Target, an HTH domain protein: MRTVRDESGRRYLLVKRSSDSSLVRDPRTGEERYVENDRLDAADGESPLETSARRISSPVRRILTAVPNERALGLLVEFYDRGPLPARSLVSAYDLCESDLHGLLAEFRAAGLIEERTVAGERGYGLTGTAQDGLASLVGDAEQ

Starting minibinder: MTREERVEILLETWSEIRQDQRDYIKEEEKEYGPLSPSEKEAIQDMFIELFLSEFEEALRRNS

Computed backbone of the complex, before any changes:
Amino acid sequence: MRTVRDESGRRYLLVKRSSDSSLVRDPRTGEERYVENDRLDAADGESPLETSARRISSPVRRILTAVPNERALGLLVEFYDRGPLPARSLVSAYDLCESDLHGLLAEFRAAGLIEERTVAGERGYGLTGTAQDGLASLVGDAEQ
Amino acid sequence: MTREERVEILLETWSEIRQDQRDYIKEEEKEYGPLSPSEKEAIQDMFIELFLSEFEEALRRNS
């Protein structure tokens, strides 16, 4: 499924391209309408500059891309609120089996959101600078 | 607004948007057949942008 932008920058799903106009669908409402092709810009296959600017300008996007559900997002917020946490406290604090937790932590590490830390002499994890910045924005601390 | 209230709005809005994304994909696959992983990622990017807009609006309504 490809995406396009209108003149205001709003994204739509490209349902059908025709010679003079294209049928687009609003992802919020499901409504479909035809829009003239000269009023649309392609959003798929973004240029390297657009991709780089999004990554640089949106630590929030990196967080949201890496978290599949509310529970995963809540765990990152807990790291933000409490600071680095020992690995063993994560198992006891969350109702997850150890293998599921390790999988989630591995995904967070791969996304650059957490890193290994020493917490009171034992192995733990804490947020990276990128994750810290994104979570500060989401919880309202960046607006001081 | 308290920090706890903002976090609650954050988690609720994200939960709703992820559900909307799953429902959207389900309807597309019902009508047009299976979507590729890259197509699902493009849809996810759109719902992430939708989330940011909806979250800002939800904060405004509750401020």
């Amino acid at each position: 499924m490809r995406t396009v932008r209108d003149e205001s920058g709003r994204r739509y799903l490209l349902v059908k391209r025709s010679s003079d106009s294209s049928l687009v669908r609003d992802p919020r409402t499901g409504e479909e309408r035809y829009v003239e092709n000269d009023r649309l810009d392609a959003a798929d296959g973004e240029s390297p500059l657009e991709t780089s600017a999004r990554r640089i300008s949106s630590p929030v996007r990196r967080i949201l891309t890496a978290v599949p559900n509310e529970r995963a997002l809540g765990l990152l917020v807990e790291f933000y609120d409490r600071g680095p946490l020992p690995a063993r406290s994560l198992v006891s604090a969350y109702d997850l089996c150890e293998s599921d937790l390790h999988g989630l932590l591995a995904e967070f590490r791969a996304a650059g959101l957490i890193e290994e830390r020493t917490v009171a002499g034992e192995r733990g994890y804490g947020l990276t600078g990128t994750a810290q910045d994104g979570l500060a924005s989401l919880v309202g601390d960046a607006e001081q | 607004m308290t920090r706890e209230e903002r976090v609650e709005i954050l988690l609720e809005t994200w939960s709703e948007i992820r559900q909307d994304q799953r429902d959207y994909i389900k309807e597309e696959e019902k009508e047009y057949g299976p979507l590729s992983p890259s197509e699902k990622e493009a849809i996810q990017d759109m719902f992430i942008e939708l989330f940011l807009s909806e979250f800002e609006e939800a904060l405004r309504r509750n401020s």

Nothing here was measured in the lab; the structures and binding effects are all computational predictions.

## Mutant 1: S53K

The S53K variant is predicted to bind tighter than the starting design. In the binder's helix 2, S53 has no lasting contact, whereas the longer lysine lies against target R11 and hydrogen-bonds to the backbone of target G45. Binder L52 and F55 also pick up target E50 and L49. These gains seem to outweigh placing a positive charge near target R5 and R11. This mutant becomes the reference, the design to beat.

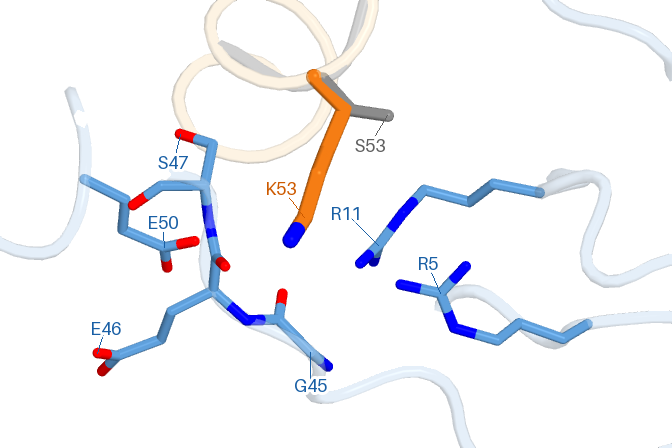
S53K near target R5, R11 and G45, with the old side chain gray, the new one orange and target residues blue. Throughout, dashed lines are the polar contacts of just the one model drawn; the text goes by what most predictions agree on, which may be fewer bonds.

## Mutant 2: L11S

The L11S variant's predicted affinity for the target decreases. In helix 1, L11 rests against target L73 and G74. Serine hydrogen-bonds to target E70 instead, but the pose moves, and binder W14 and R18 lose target L73 and P68, respectively. The polar bond probably cannot make up for the lost hydrophobic packing, so L11 stays.

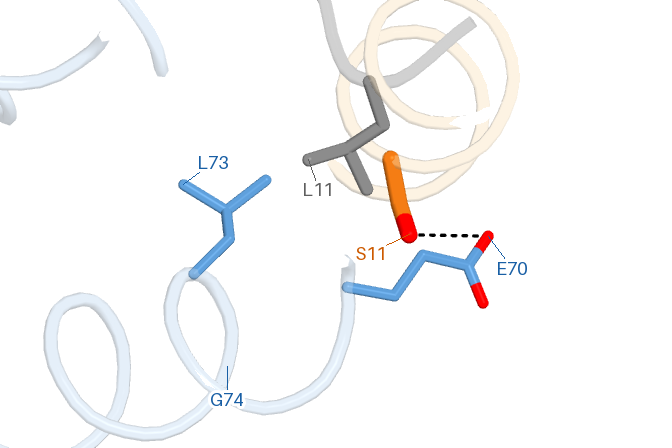
L11S with target E70, L73 and G74.

## Mutant 3: E12G and E57Q

After E12G and E57Q, the computed affinity is higher. Position 12 in helix 1 has no stable contact either way, while Q57 in helix 2 only grazes target R28. Binder M46 gains target R11, but L52, F55 and E56 lose contacts. This doesn't explain the improvement, and neither replacement can be credited alone. Both join S53K in the reference.

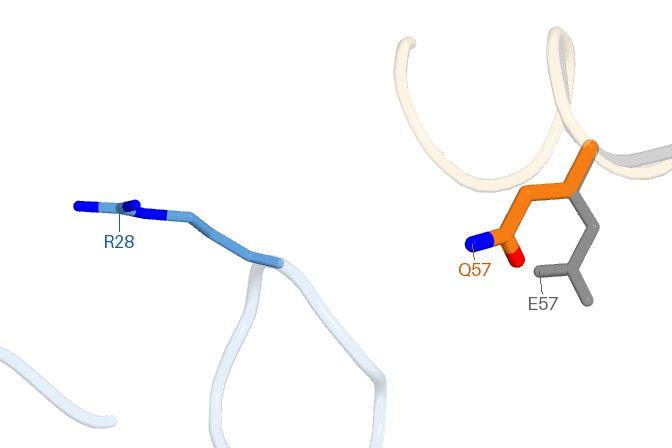
E57Q beside target R28.

## Mutant 4: R6L

The R6L variant is predicted to bind far less tightly than the reference. R6, in helix 1, hydrogen-bonds to the backbone of target S137, L138 and V139 and lies along V139 and G140. A leucine side chain cannot donate hydrogen bonds, and the mutant has no reliable modelled placement. The arginine likely anchors this end of the binder, and it stays.

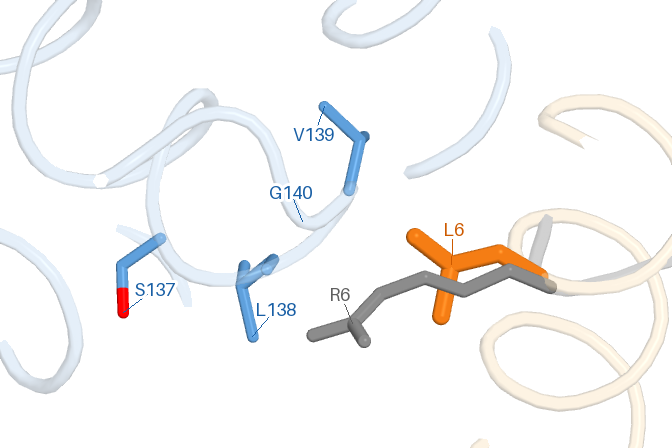
R6L overlaid on the reference pose, with target S137, L138, V139 and G140.

## Mutant 5: L10A

With L10A, predicted binding comes out much weaker than for the reference. L10 in helix 1 sits against target L73 and L138, which alanine seems too short to reach. Binder V7 and F51 gain contacts, but R3, L11 and W14 lose some. A gap in the hydrophobic center is the likely cost, and L10 is kept.

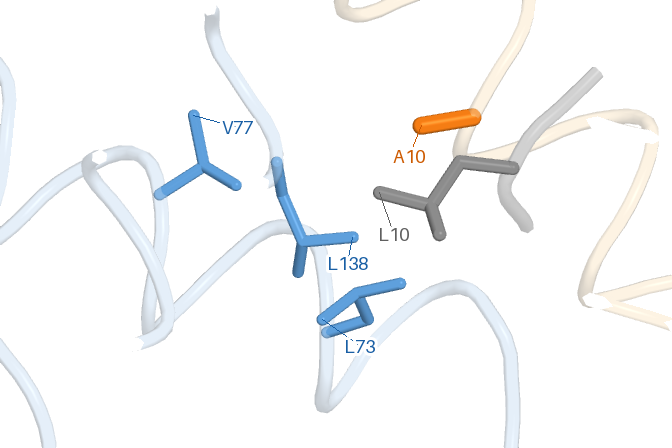
L10A with target L73, V77 and L138.

## Mutant 6: E41A

The computed effect of E41A on binding is about neutral. Alanine removes the salt bridge from this helix 2 position to target R55, while binder Q44 and I48 pick up target T65. Either those contacts compensate or the bridge is worth little, as is common for exposed charge pairs. The reference keeps E41.

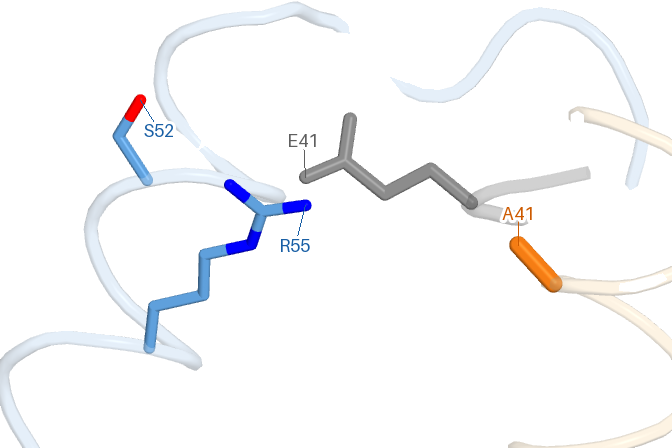
E41A with target S52 and R55.

## Mutant 7: Y24V

Against the reference, the Y24V variant is expected to bind more weakly. Y24 in helix 1 has no persistent target contact in this reference, and valine only brushes target L13. Binder W14 loses target V67 and N69, so the cost may be indirect. The tyrosine stays.

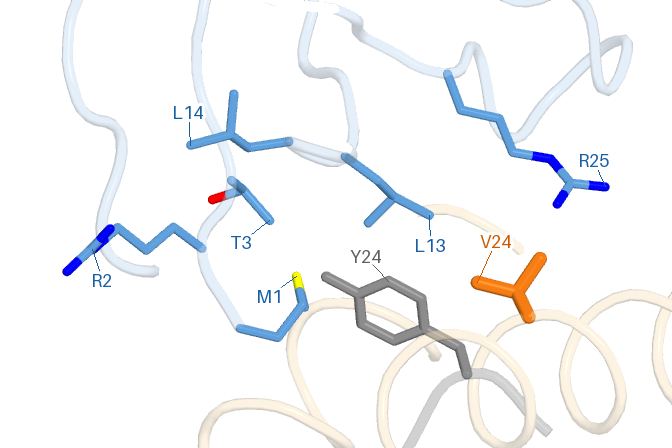
Y24V with nearby target residues including T3, L13 and R25.

## Mutant 8: Y24D and K53A

The Y24D/K53A variant's modelled affinity drops. Aspartate, like tyrosine, makes no lasting contact at 24. K53 only skims target R28 in this reference, as does alanine. Binder W14 and Q44 gain contacts, while R18 and M46 lose packing with target P68 and R11. The loss can't be assigned to either replacement, and neither is kept.

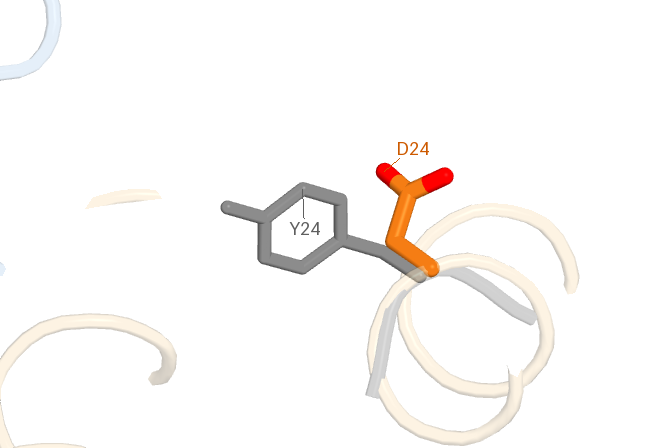
Y24D, with no target residue close enough to draw.

## Mutant 9: I43Y and Q57W

After I43Y and Q57W, the predicted affinity is lower. Neither new aromatic ring in helix 2 finds a steady partner, and position 57 loses its light touch on target R28. The binder repositions, with M46 losing target R11 and P27 while L50 gains R11. The added bulk may disturb how the helix sits, though the two effects can't be separated. Both replacements are dropped.

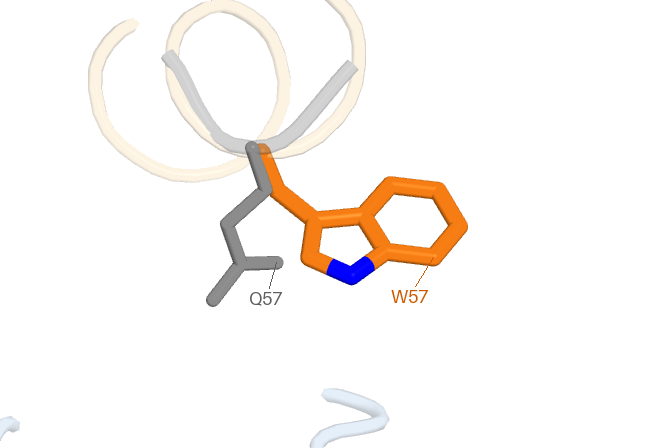
Q57W, with no target residue near enough to show.

## Mutant 10: Y24R

The modelled Y24R complex holds together less tightly than the reference. Arginine reaches target P27, and binder F47 meets target R28. Binder E31 forms a salt bridge with target R25 but also approaches the like-charged target E32. As with Y24V, binder W14 loses target N69. Tyrosine may help the binder hold its shape, though the contacts don't settle this. Y24 remains.

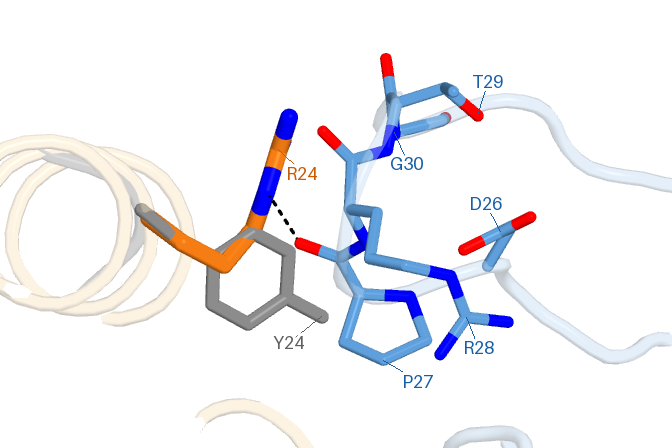
Y24R beside target D26, P27, R28, T29 and G30.

## Mutant 11: L10I

With L10I, computed binding is far weaker than for the reference. Leucine's fit against target L73 and L138 gives way to a complex that can't be modelled with confidence. Isoleucine is the same size but branches closer to the backbone. Together with L10A, this suggests the site needs leucine's shape as well as its hydrophobicity, so L10 stays.

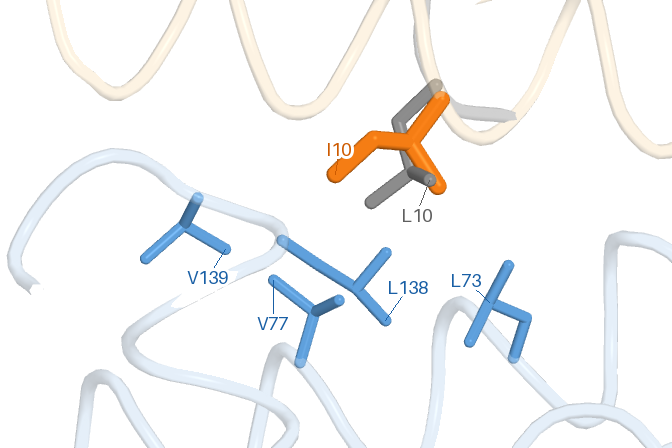
L10I overlaid on the reference pose, with target L73, V77, L138 and V139.

## Mutant 12: F47V

F47V has essentially no predicted effect on binding. Neither side chain at this helix 2 position keeps a contact with the target in this comparison, which is probably why the ring is dispensable. The reference is unchanged.

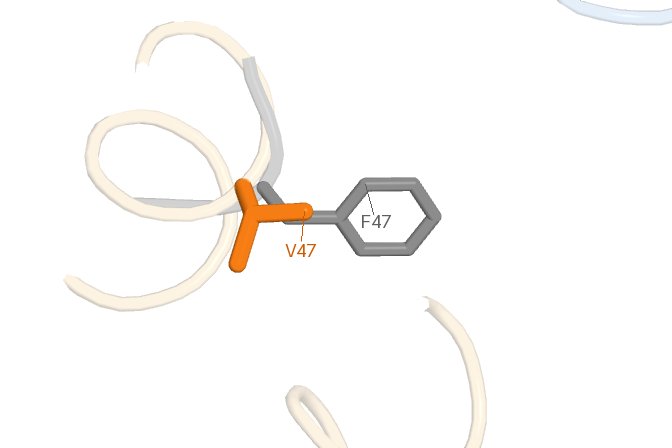
F47V, with no target residue within drawing range.

## Mutant 13: S15A

Compared with the reference, the S15A variant is predicted to bind tighter. S15 in helix 1 touches and hydrogen-bonds to target E70, and alanine keeps only the packing. The pose adjusts, and binder D45 loses a salt bridge to target R61 while M46 loses target R11. These losses don't explain a gain, but alanine's stronger helix preference might. S15A is carried into the reference.

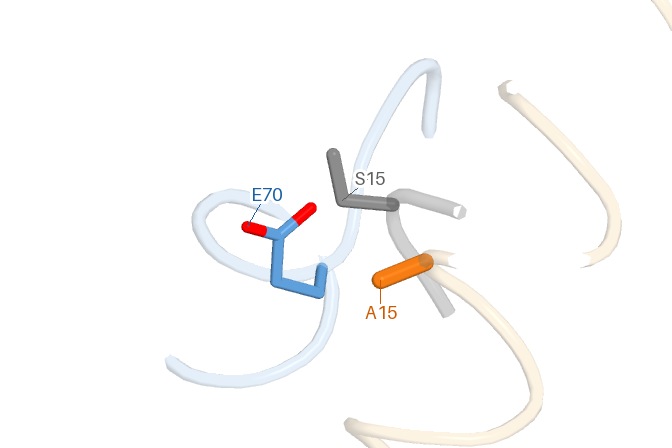
S15A against target E70.

## Mutant 14: W14F

The W14F variant's computed affinity is roughly maintained. In helix 1, W14 nestles among target L64, V67, N69 and L73 and hydrogen-bonds to the V67 backbone. Phenylalanine loses that bond but keeps the packing and adds target E70. As the pose moves, binder R18 trades its backbone bond with target P68 for bonds with L64 and V67, and binder E49 loses its salt bridge to target R61. Either ring appears to fill the site, and W14 is retained.

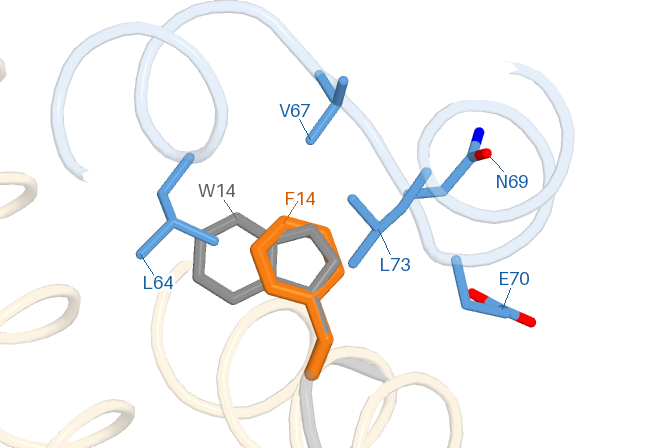
W14F among target L64, V67, N69, E70 and L73.

## Mutant 15: F55A

After F55A, the expected affinity is much lower. F55 in helix 2 leans on target L49, a contact alanine loses. Although binder R18 gains a backbone bond to target V67, R6 loses its bond to target S137 and L10 loses target L73. The ring probably helps seat helix 1 as well as its own helix, and it stays.

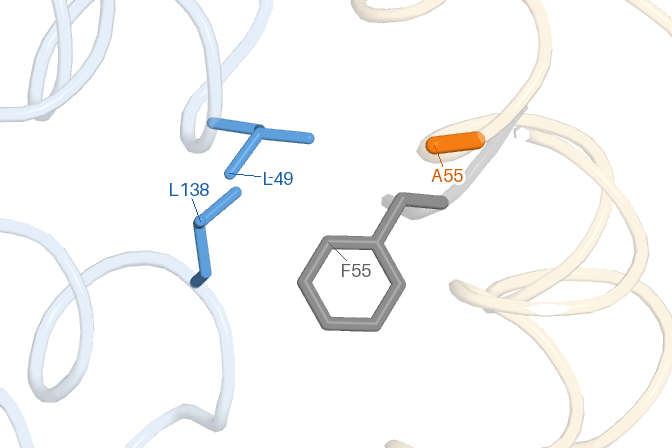
F55A with target L49 and L138.

## Mutant 16: L50A

The L50A variant is modelled to bind about as tightly as the reference. L50 in helix 2 has only glancing contact with target T3 and R11, and alanine sits against target R28 instead. Leucine's bulk seems to add little here. The replacement isn't adopted.

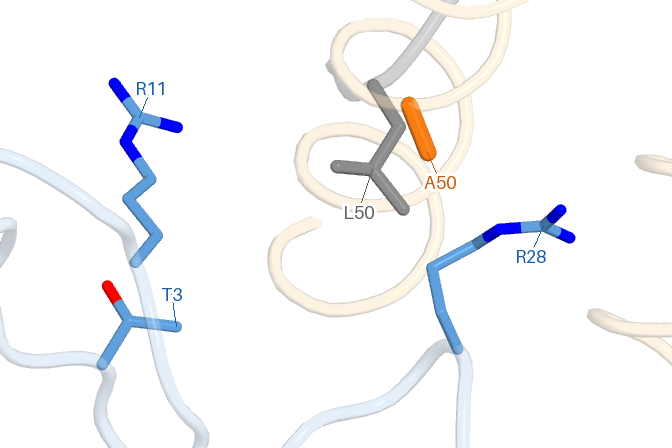
L50A with target T3, R11 and R28.

## Mutant 17: I25V

With I25V, predicted binding comes out about equal to the reference. The pose moves, but neither residue at this helix 1 position engages the target steadily, which may be why the shorter chain is tolerated. I25 is kept.

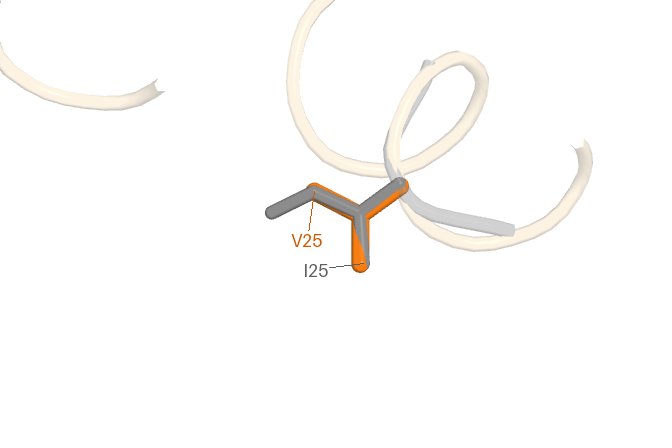
I25V, with no target residue close enough to appear.

## What the predictions favor

The best design is mutant 13, carrying E12G, S15A, S53K and E57Q. It has a confidently modelled interface and is predicted to bind far better than the start.

Final sequence: MTREERVEILLGTWAEIRQDQRDYIKEEEKEYGPLSPSEKEAIQDMFIELFLKEFEQALRRNS

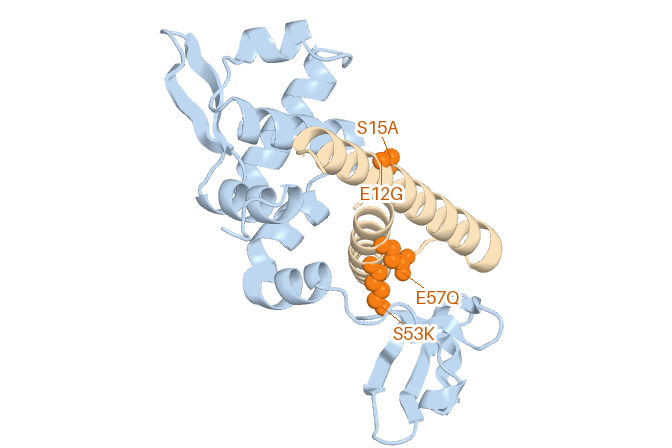
The final complex, with the target pale blue, the binder pale orange and side chains that differ from the start as orange spheres.

The predictions favor a hydrophobic face on helix 1, with leucine at 10 against target L73 and L138, leucine at 11 against target L73 and G74, and an aromatic ring at 14 near target L64 and V67. They also favor arginine at 6 to bond with the target's S137–V139 backbone, and phenylalanine at 55 against target L49. Binder R3 pairs with target D81 and D141, and binder R18 bonds to the target's P68 backbone, but neither was varied.

Around that core, alanine at 15 and lysine at 53 are preferred to serine, G12 and Q57 are supported only as a pair, and tyrosine is favored at 24 for unclear reasons. Binder positions 25, 41, 47 and 50 tolerate the smaller residues tried. The models argue against removing the arginine at 6, shrinking 10 or 55, swapping in isoleucine at 10, or trading the packing at 11 for a hydrogen bond.